Varying a minibinder against a DUF4125 protein

The target is a DUF4125 domain-containing protein from Eubacteriales.

Target sequence: MEKKAVIEKIISIEWTMFDAVENISGRASCQDDYDTFRIMRKSQLEAWNAETLESYLNDLKTAQENGRNLLSEKYAFMMEYTSPDEFEQIRDRLPDITEDKKRLIEAIVPEHVKWLEQLAPEYPMLVGGGRPIHSSEDEKYDTSFETYLRGELSTYSIETLKKYRRFQEHLLEQGKNMNLDILKNMAREYGYASLEQAEERMSRN

Starting binder sequence: SKFKNALGKAKIDFLFDDYYHLMLSLKENPSSEQKKKFKEDYKKALKEVAEMTDDEKIIKDAEKALKKMGKKYFGIEIN

Computed backbone of the complex, before any changes:
């Protein structure tokens, strides 16, 4: 299957899961903004290789078949770091994270943090406009990039984590920065000619 | 009830991402109409959190986060 087609299937399933996150009560206005959700997810997913994308698509399909919502689980896993006492009240409803998965997650996350730190001096408004970088900056309703990424990776299968880490290692060997690729994808989706143009737009706030 | 707290966090977390992307989509600073819409979304989001939980601290923490978004992305102070 073409990489583009795999990404579209991923976004479709993720949107279905995201749309369902607040079934119990009301909806937030962001849950009515598919265009923003799509650009956000597309920008990230386009930076992955085909092998990792296909494995993650299978994770999403398997979760659907089993009645699981990986987006709900992501936000629940994030609570371990931002609201640990409340997390303990719900941890029995979440899948256990094996030691092998924890090892892979803790290998992946620090390299992403370093990648984002490398971008901050060049693109301070683009980086500074997003989530705080480090988990030491977590607040109850203001989650860092580091904690958000740990939560998301916790929803991946061990097979997807292995493929993700192998691809990450390949990028590191090539001197590439996945977070830079994500920013470039994002700027392009919003019609900017360059990261410098997008950075200048953010500075006018 | 246990998942109510996760749902409240999801709403606020997504609002941070949503407003970051809104600012990228704008070629100019937010208009008066966009600032007014944020204030309406602020009230709606806070009301929705309050309907999900009775914990006054969770509601106040959500209010603090939404005020930070107002200042960060729209340059407005909410009290």
């Amino acid at each position: 299957m073409e990489k583009k087609a795999v990404i579209e299937k991923i976004i479709s399933i993720e949107w279905t899961m995201f749309d369902a996150v607040e079934n119990i009560s009301g909806r937030a206005s962001c849950q009515d903004d598919y265009d923003t959700f799509r650009i956000m997810r597309k920008s990230q997913l386009e930076a992955w290789n085909a092998e990792t994308l296909e494995s993650y698509l299978n994770d999403l399909k398997t979760a659907q078949e089993n009645g699981r919502n990986l987006l709900s689980e992501k936000y629940a896993f994030m609570m371990e770091y931002t609201s640990p006492d409340e997390f303990e009240q719900i941890r029995d409803r979440l899948p256990d994270i094996t030691e092998d998965k924890k090892r892979l997650i803790e290998a992946i996350v620090p390299e992403h943090v370093k990648w984002l730190e490398q971008l901050a001096p060049e693109y301070p408004m683009l980086v500074g406009g997003g989530r705080p970088i480090h988990s030491s900056e977590d607040e109850k309703y203001d989650t860092s990039f580091e904690t958000y990424l740990r939560g998301e990776l916790s929803t991946y299968s061990i097979e997807t984590l292995k493929k993700y880490r192998r691809f990450q290692e390949h990028l590191l060997e090539q001197g590439k920065n996945m977070n830079l690729d994500i920013l470039k994808n994002m700027a392009r989706e919003y019609g900017y000619a360059s990261l410098e143009q997008a950075e200048e737009r953010m500075s006018r706030n | 009830s246990k998942f109510k707290n996760a749902l409240g966090k999801a709403k606020i977390d997504f609002l941070f991402d949503d407003y970051y992307h809104l600012m990228l989509s704008l070629k100019e600073n937010p208009s008066s109409e966009q600032k007014k819409k944020f204030k309406e979304d602020y009230k709606k989001a806070l009301k929705e959190v309050a309907e999900m939980t009775d914990d006054e601290k969770i509601i106040k923490d959500a209010e603090k986060a939404l005020k930070k978004m107002g200042k960060k992305y729209f340059g407005i102070e909410i009290n």

Nothing here is measured in a laboratory: the structures and the effects on binding are all computed.

Will the target be bound less tightly after H21->W in the binder's first helix? Yes, less tightly, by prediction. Histidine lies among target T36, M40, M186 and Y190 and hydrogen-bonds to Y190. Tryptophan keeps only T36 and M40, while binder L7 and D17 lose touch with target V21 and M40. The double ring may be too bulky to settle here. The starting design remains the reference, the best design so far, on which each step builds.

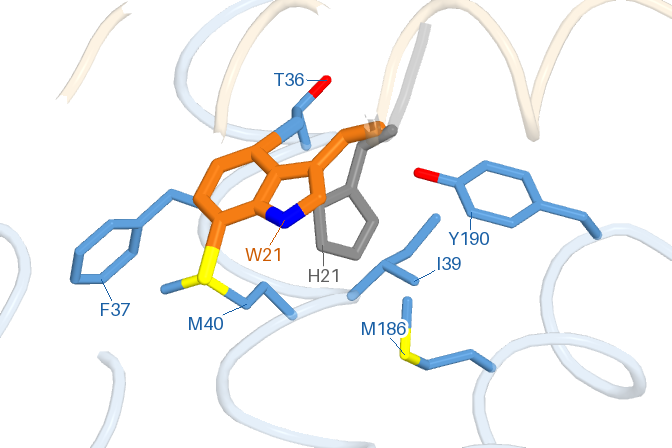
H21->W, with the old side chain gray, the new one orange, and target residues including T36, M40, M186 and Y190 blue. The close-ups each come from a single predicted structure, whose polar contacts are dashed; some don't hold up in repeat predictions, and the text doesn't count them.

Is the Y20->L variant a stronger or weaker binder than the reference? Much weaker, the prediction says. This first-helix tyrosine hydrogen-bonds to the backbone of target L126 and rests against L126, G129, G130, M186 and M202. Leucine reaches only G129. Its shape may suit the site poorly, though the lost contacts need not be the whole cause.

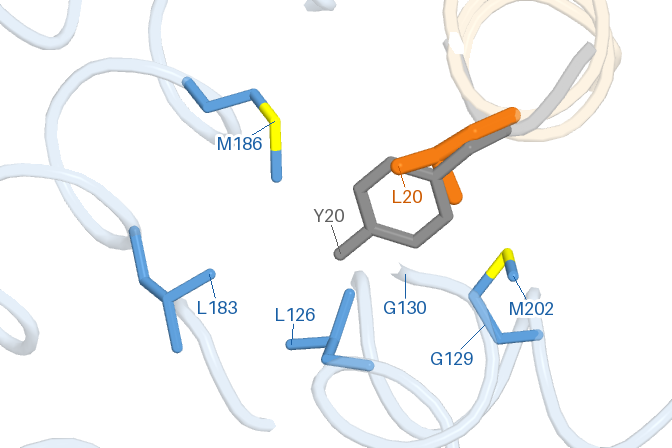
Y20->L beside target L126, G129, G130, M186 and M202.

Would D13->M help or hurt the interaction with the target? It is predicted to hurt badly. From the first helix, aspartate forms a salt bridge with target R131 and a hydrogen bond with T143. Methionine can replace neither, which may explain the drop, but the variant cannot be placed reliably enough to read its contacts.

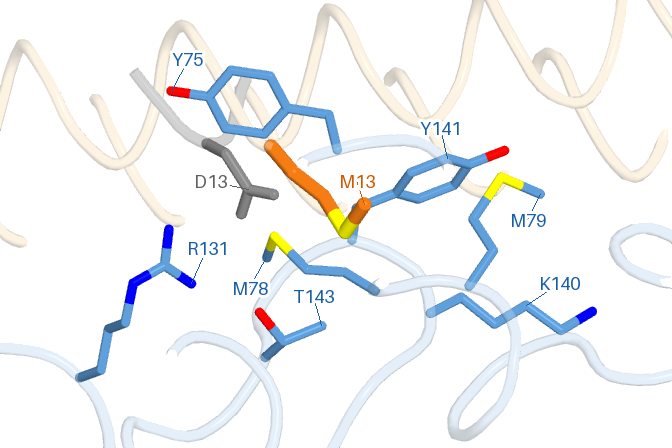
D13->M near target Y75, R131 and T143.

How does D17->E, one turn along, change affinity for the target? It probably raises it, going by the computation. Both acids touch target M40 and pair with R131, while binder K11 and F14 lose contact with target E22 and Y75. The contacts do not explain the gain, although a longer side chain might reach the arginine more comfortably. This variant becomes the reference.

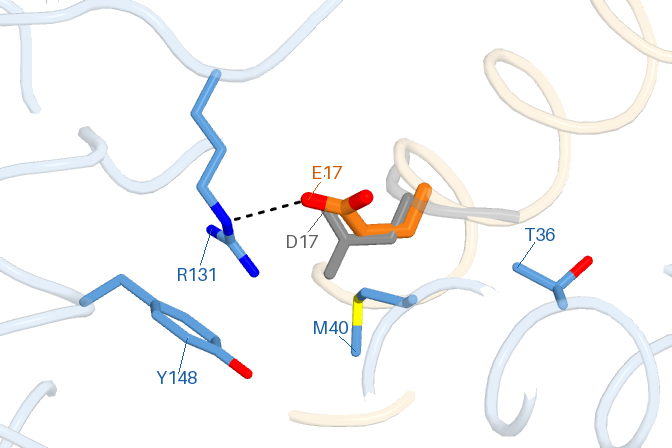
D17->E with target T36, M40, R131 and Y148.

Suppose A10->V, L15->R, Y20->Q and A62->M were present. Would this be a poorer binder? Yes, a far poorer one in the prediction. In the reference, binder A10 meets target Y75, L15 meets G26, Y20 bonds to the L126 backbone, and A62, in the third helix, meets Y141. The variant's position on the target is uncertain, and no single substitution can be blamed.

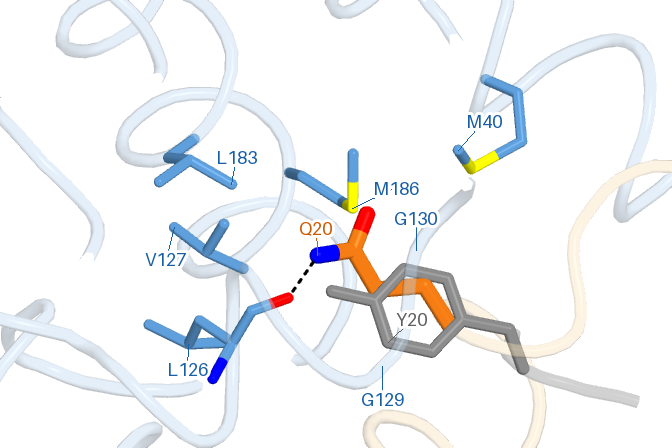
Y20->Q among target L126, G129, G130 and M186.

Will the target be held less tightly after D61->E? Yes, the computed binding is much weaker. This third-helix aspartate lies against target K140 and Y141. Glutamate keeps the charge, so its extra length may be the trouble, but with no dependable placement for the variant, contacts cannot confirm that.

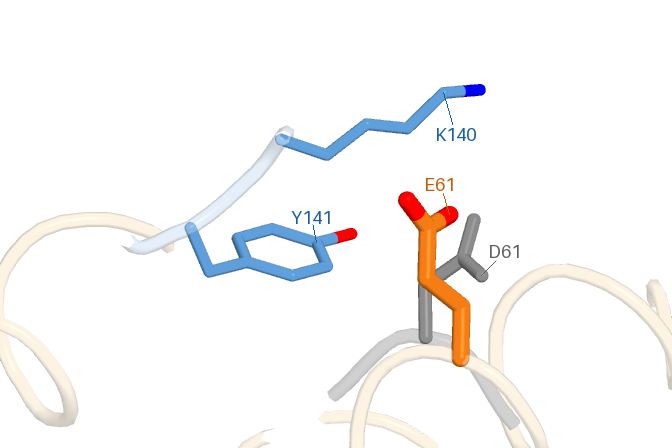
D61->E, overlaid on the earlier design's pose, beside target K140 and Y141.

Is a variant with L7->D, F16->W, D18->K and N29->P stronger or weaker than the reference? Stronger, as modelled. In the first helix, D7 keeps leucine's contact with target V21, adds I24 and now hydrogen-bonds to S72. W16 stays against target D142 and adds a hydrogen bond to the Y141 backbone, which a phenylalanine ring cannot donate. K18 gives up contacts with target R27 and T36 but turns a likely repulsion from D33 into a salt bridge. In the following loop, P29 loses asparagine's bond to the target R204 backbone. The new polar pairings plausibly help, though none is tested alone. All four substitutions are carried forward.

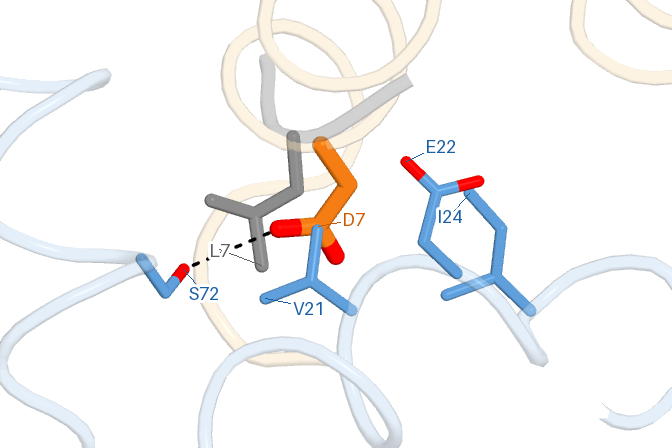
L7->D near target V21, E22, I24 and S72.

Would D13->E, E17->P, A62->K and Y73->F together help or hurt? They are expected to hurt greatly. Binder E13 still pairs with target R131, but P17 loses its own bridge to that arginine. In the third helix, K62 only grazes target Y141, and F73 lacks the hydroxyl that bonds to the G129 backbone. Proline in mid-helix is a reasonable suspect, since it interrupts helical hydrogen bonding, but this step does not isolate it.

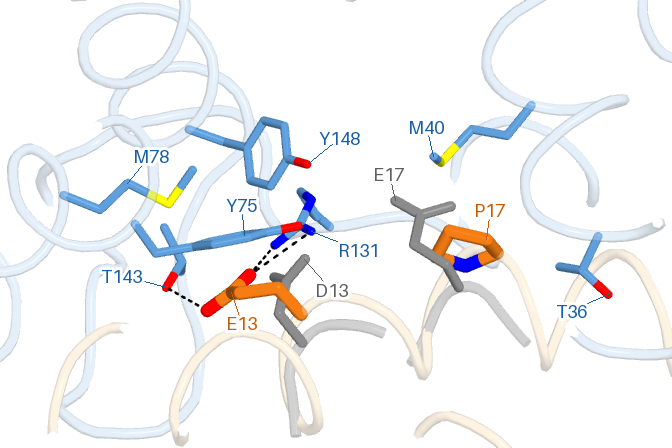
D13->E and E17->P with target M40, Y75, R131 and T143.

How do K11->R, E17->D, A62->K and Y73->F change affinity? They probably leave the predicted affinity unchanged. In the first helix, R11 trades lysine's salt bridge with target E22 for more backbone hydrogen bonds, reaching F18, D19 and V21. Binder D17 keeps the bridge to target R131, K62 touches Y141, and F73 again loses the G129 bond. Gains and losses may cancel, and the reference stands. Since A62->K and Y73->F are tolerated here, the previous drop more likely comes from position 13 or 17.

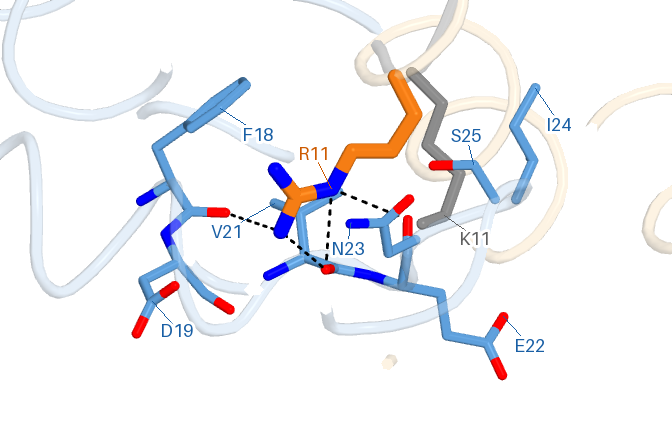
K11->R beside target F18, D19, V21, E22 and I24.

Suppose G8->I were present. Would binding be poorer? No, it is predicted to be better. Glycine makes no lasting target contact, whereas isoleucine leans on target Y141, though binder K11 and K64 lose contacts with target E22 and E139. Covering more of the aromatic ring may help, as may replacing a flexible glycine within the first helix. The reference now includes I8.

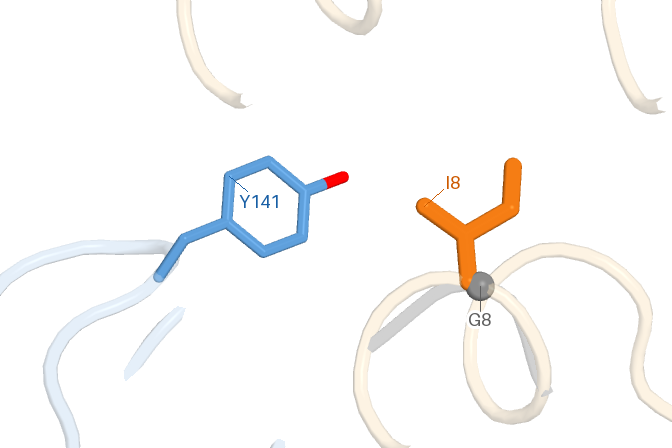
G8->I next to target Y141.

Will the target be bound less tightly after A10->M, K11->Y, W16->Y and M23->R, all in the first helix? No, about equally tightly, as computed. M10 extends beyond target Y75 to F18, V21 and L71. Y11 meets target R27 where lysine only brushes E22, and Y16 reproduces tryptophan's contacts. R23 keeps target M202 and adds a bond to the R204 backbone. Binder L26 and E28, however, lose their backbone bonds to target R201, perhaps offsetting the additions. None of these substitutions is kept.

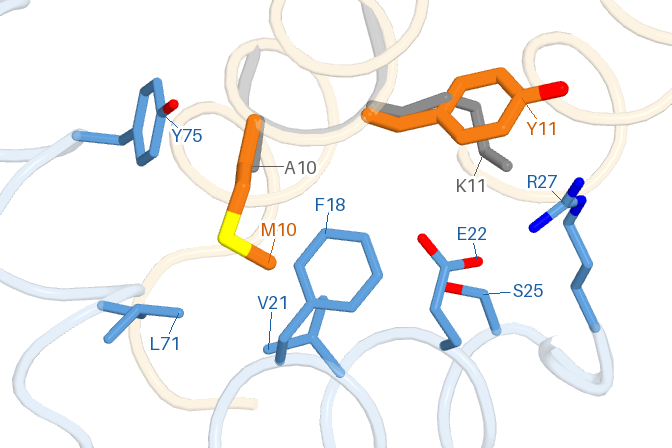
A10->M and K11->Y with target F18, V21, R27, L71 and Y75.

Is the K72->F variant a stronger or weaker binder than the reference? Neither, it is predicted to be about on par. The third-helix lysine hydrogen-bonds to the backbones of target G128 and G130 and touches G129. Phenylalanine retains only the G129 contact, suggesting that those bonds add little overall. The reference keeps lysine.

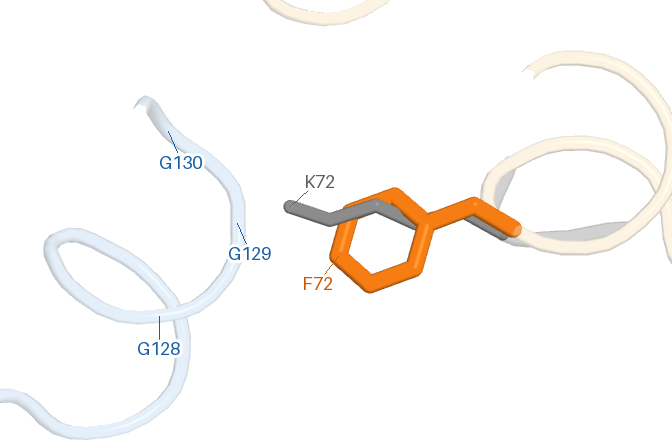
K72->F beside target G128, G129 and G130.

Would I12->M, Y20->I, H21->G and P29->L help or hurt? Neither, really, in the prediction. Binder M12 lies against target Y141 as isoleucine does. I20 keeps target G129 and M202 but loses L126, G130 and M186, and G21 gives up nearly all of histidine's contacts. Meanwhile, binder L29 and L24 gain contact with target R204 and Y192. These might compensate, but the contacts do not readily explain the contrast with Y20->L. The reference is unchanged.

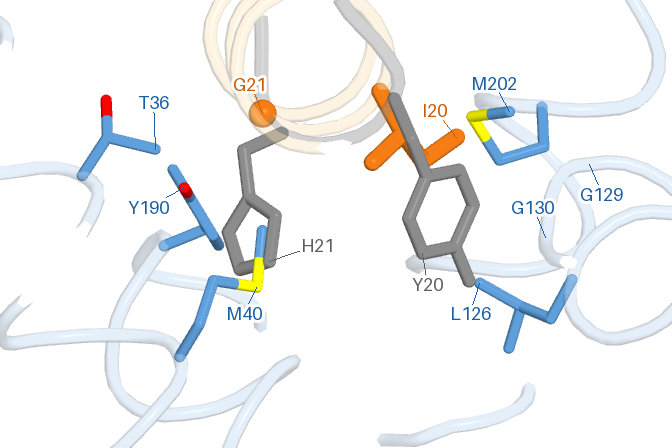
Y20->I and H21->G near target M40, L126, G129, Y190 and M202.

What does K9->V do to affinity? Probably little, according to the computation. The first-helix lysine touches target M78 and hydrogen-bonds to T82, T143 and the K140 backbone. Valine instead sits against target Y75, M79 and Y141, while binder D13 loses its bond to Y75 and binder D61 its bridge to K140. Nonpolar contact seems to make up for the polar links, and K9 stays.

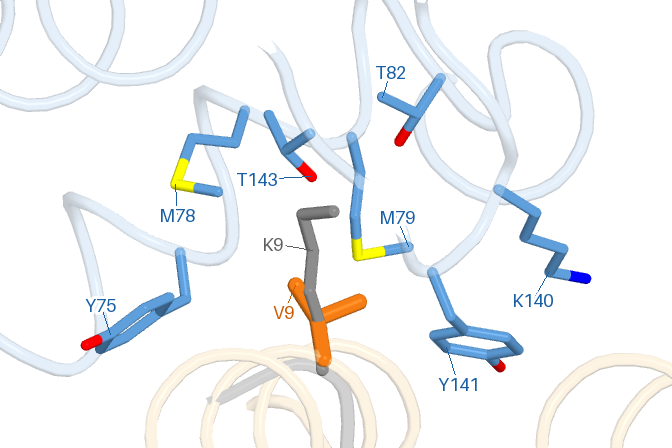
K9->V among target Y75, M79, T82, Y141 and T143.

Suppose the third helix carried I58->Y. Would this be a poorer binder? No, it is expected to be about as good. Isoleucine hardly reaches the target, while tyrosine contacts target K140 and hydrogen-bonds to E86. Binder N5 loses its own bond to E86, so one partner may simply replace another. The substitution is not retained.

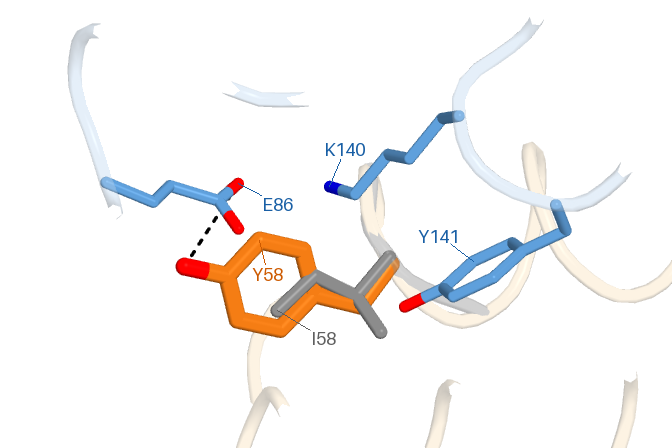
I58->Y with target E86, K140 and Y141.

Will the target be bound less tightly after K27->R, in the loop following the first helix? No, predicted binding is about equal. Arginine keeps the hydrogen bond to the target Y190 backbone, adds one to Y192, and bonds through its own backbone to R201 and R204. The contacts do not explain why this brings no gain, and K27 remains.

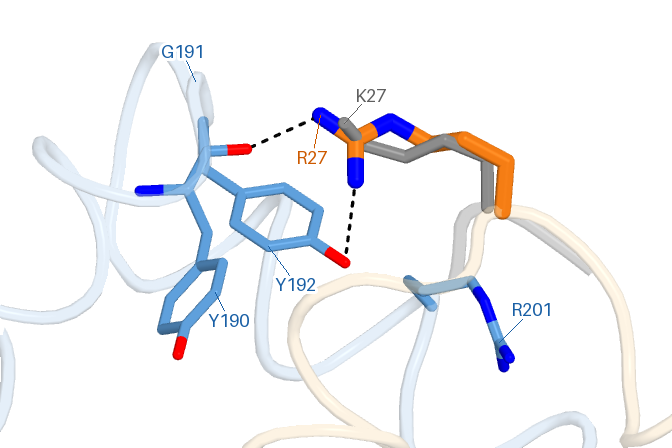
K27->R beside target Y190, G191, Y192 and R201.

Is the H21->Y variant stronger or weaker than the reference? Neither, as modelled, so histidine stays. Tyrosine loses the hydrogen bond to target Y190 but still lies among T36, M40, M186 and Y190, and adds I39. That bond therefore looks dispensable, and a single ring seems to fit where tryptophan's double ring does not.

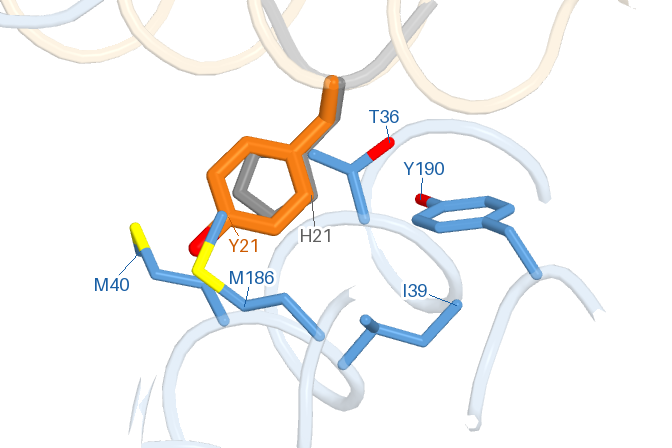
H21->Y among target T36, I39, M40, M186 and Y190.

The best design of the series carries L7->D, G8->I, F16->W, D17->E, D18->K and N29->P. It is predicted to bind far better than the start, with a confidently modelled interface.

Its sequence: SKFKNADIKAKIDFLWEKYYHLMLSLKEPPSSEQKKKFKEDYKKALKEVAEMTDDEKIIKDAEKALKKMGKKYFGIEIN

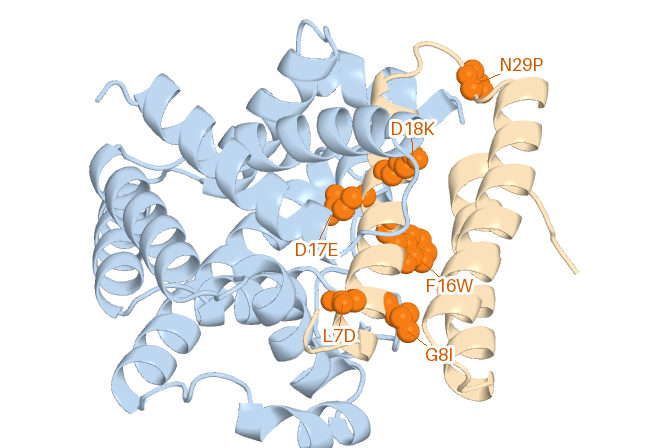
The final complex, with the target pale blue, the binder pale orange, and side chains that differ from the start as orange spheres.

Against this target, the predictions favor a first helix with acids facing target R131: aspartate at binder position 13 and, preferably, glutamate at 17. They also favor surrounding target Y141 with nonpolar side chains, namely binder I8, I12, A62 and A65, with a short aspartate at 61 beside target K140. Lysine at 18 opposite target D33, a hydrogen-bonding aromatic at 16, aspartate at 7 and proline at 29 are favored as a group. Near target M186, tyrosine at binder position 20 and histidine or tyrosine at 21 are the best-supported choices, although one combination tolerates smaller residues at both.

The predictions disfavor methionine at binder position 13, leucine at 20, tryptophan at 21, glutamate at 61 and, less certainly, proline at 17. Positions 9, 27, 58 and 72 accept the alternatives tried without benefit, so an added contact alone is no reason to expect tighter binding.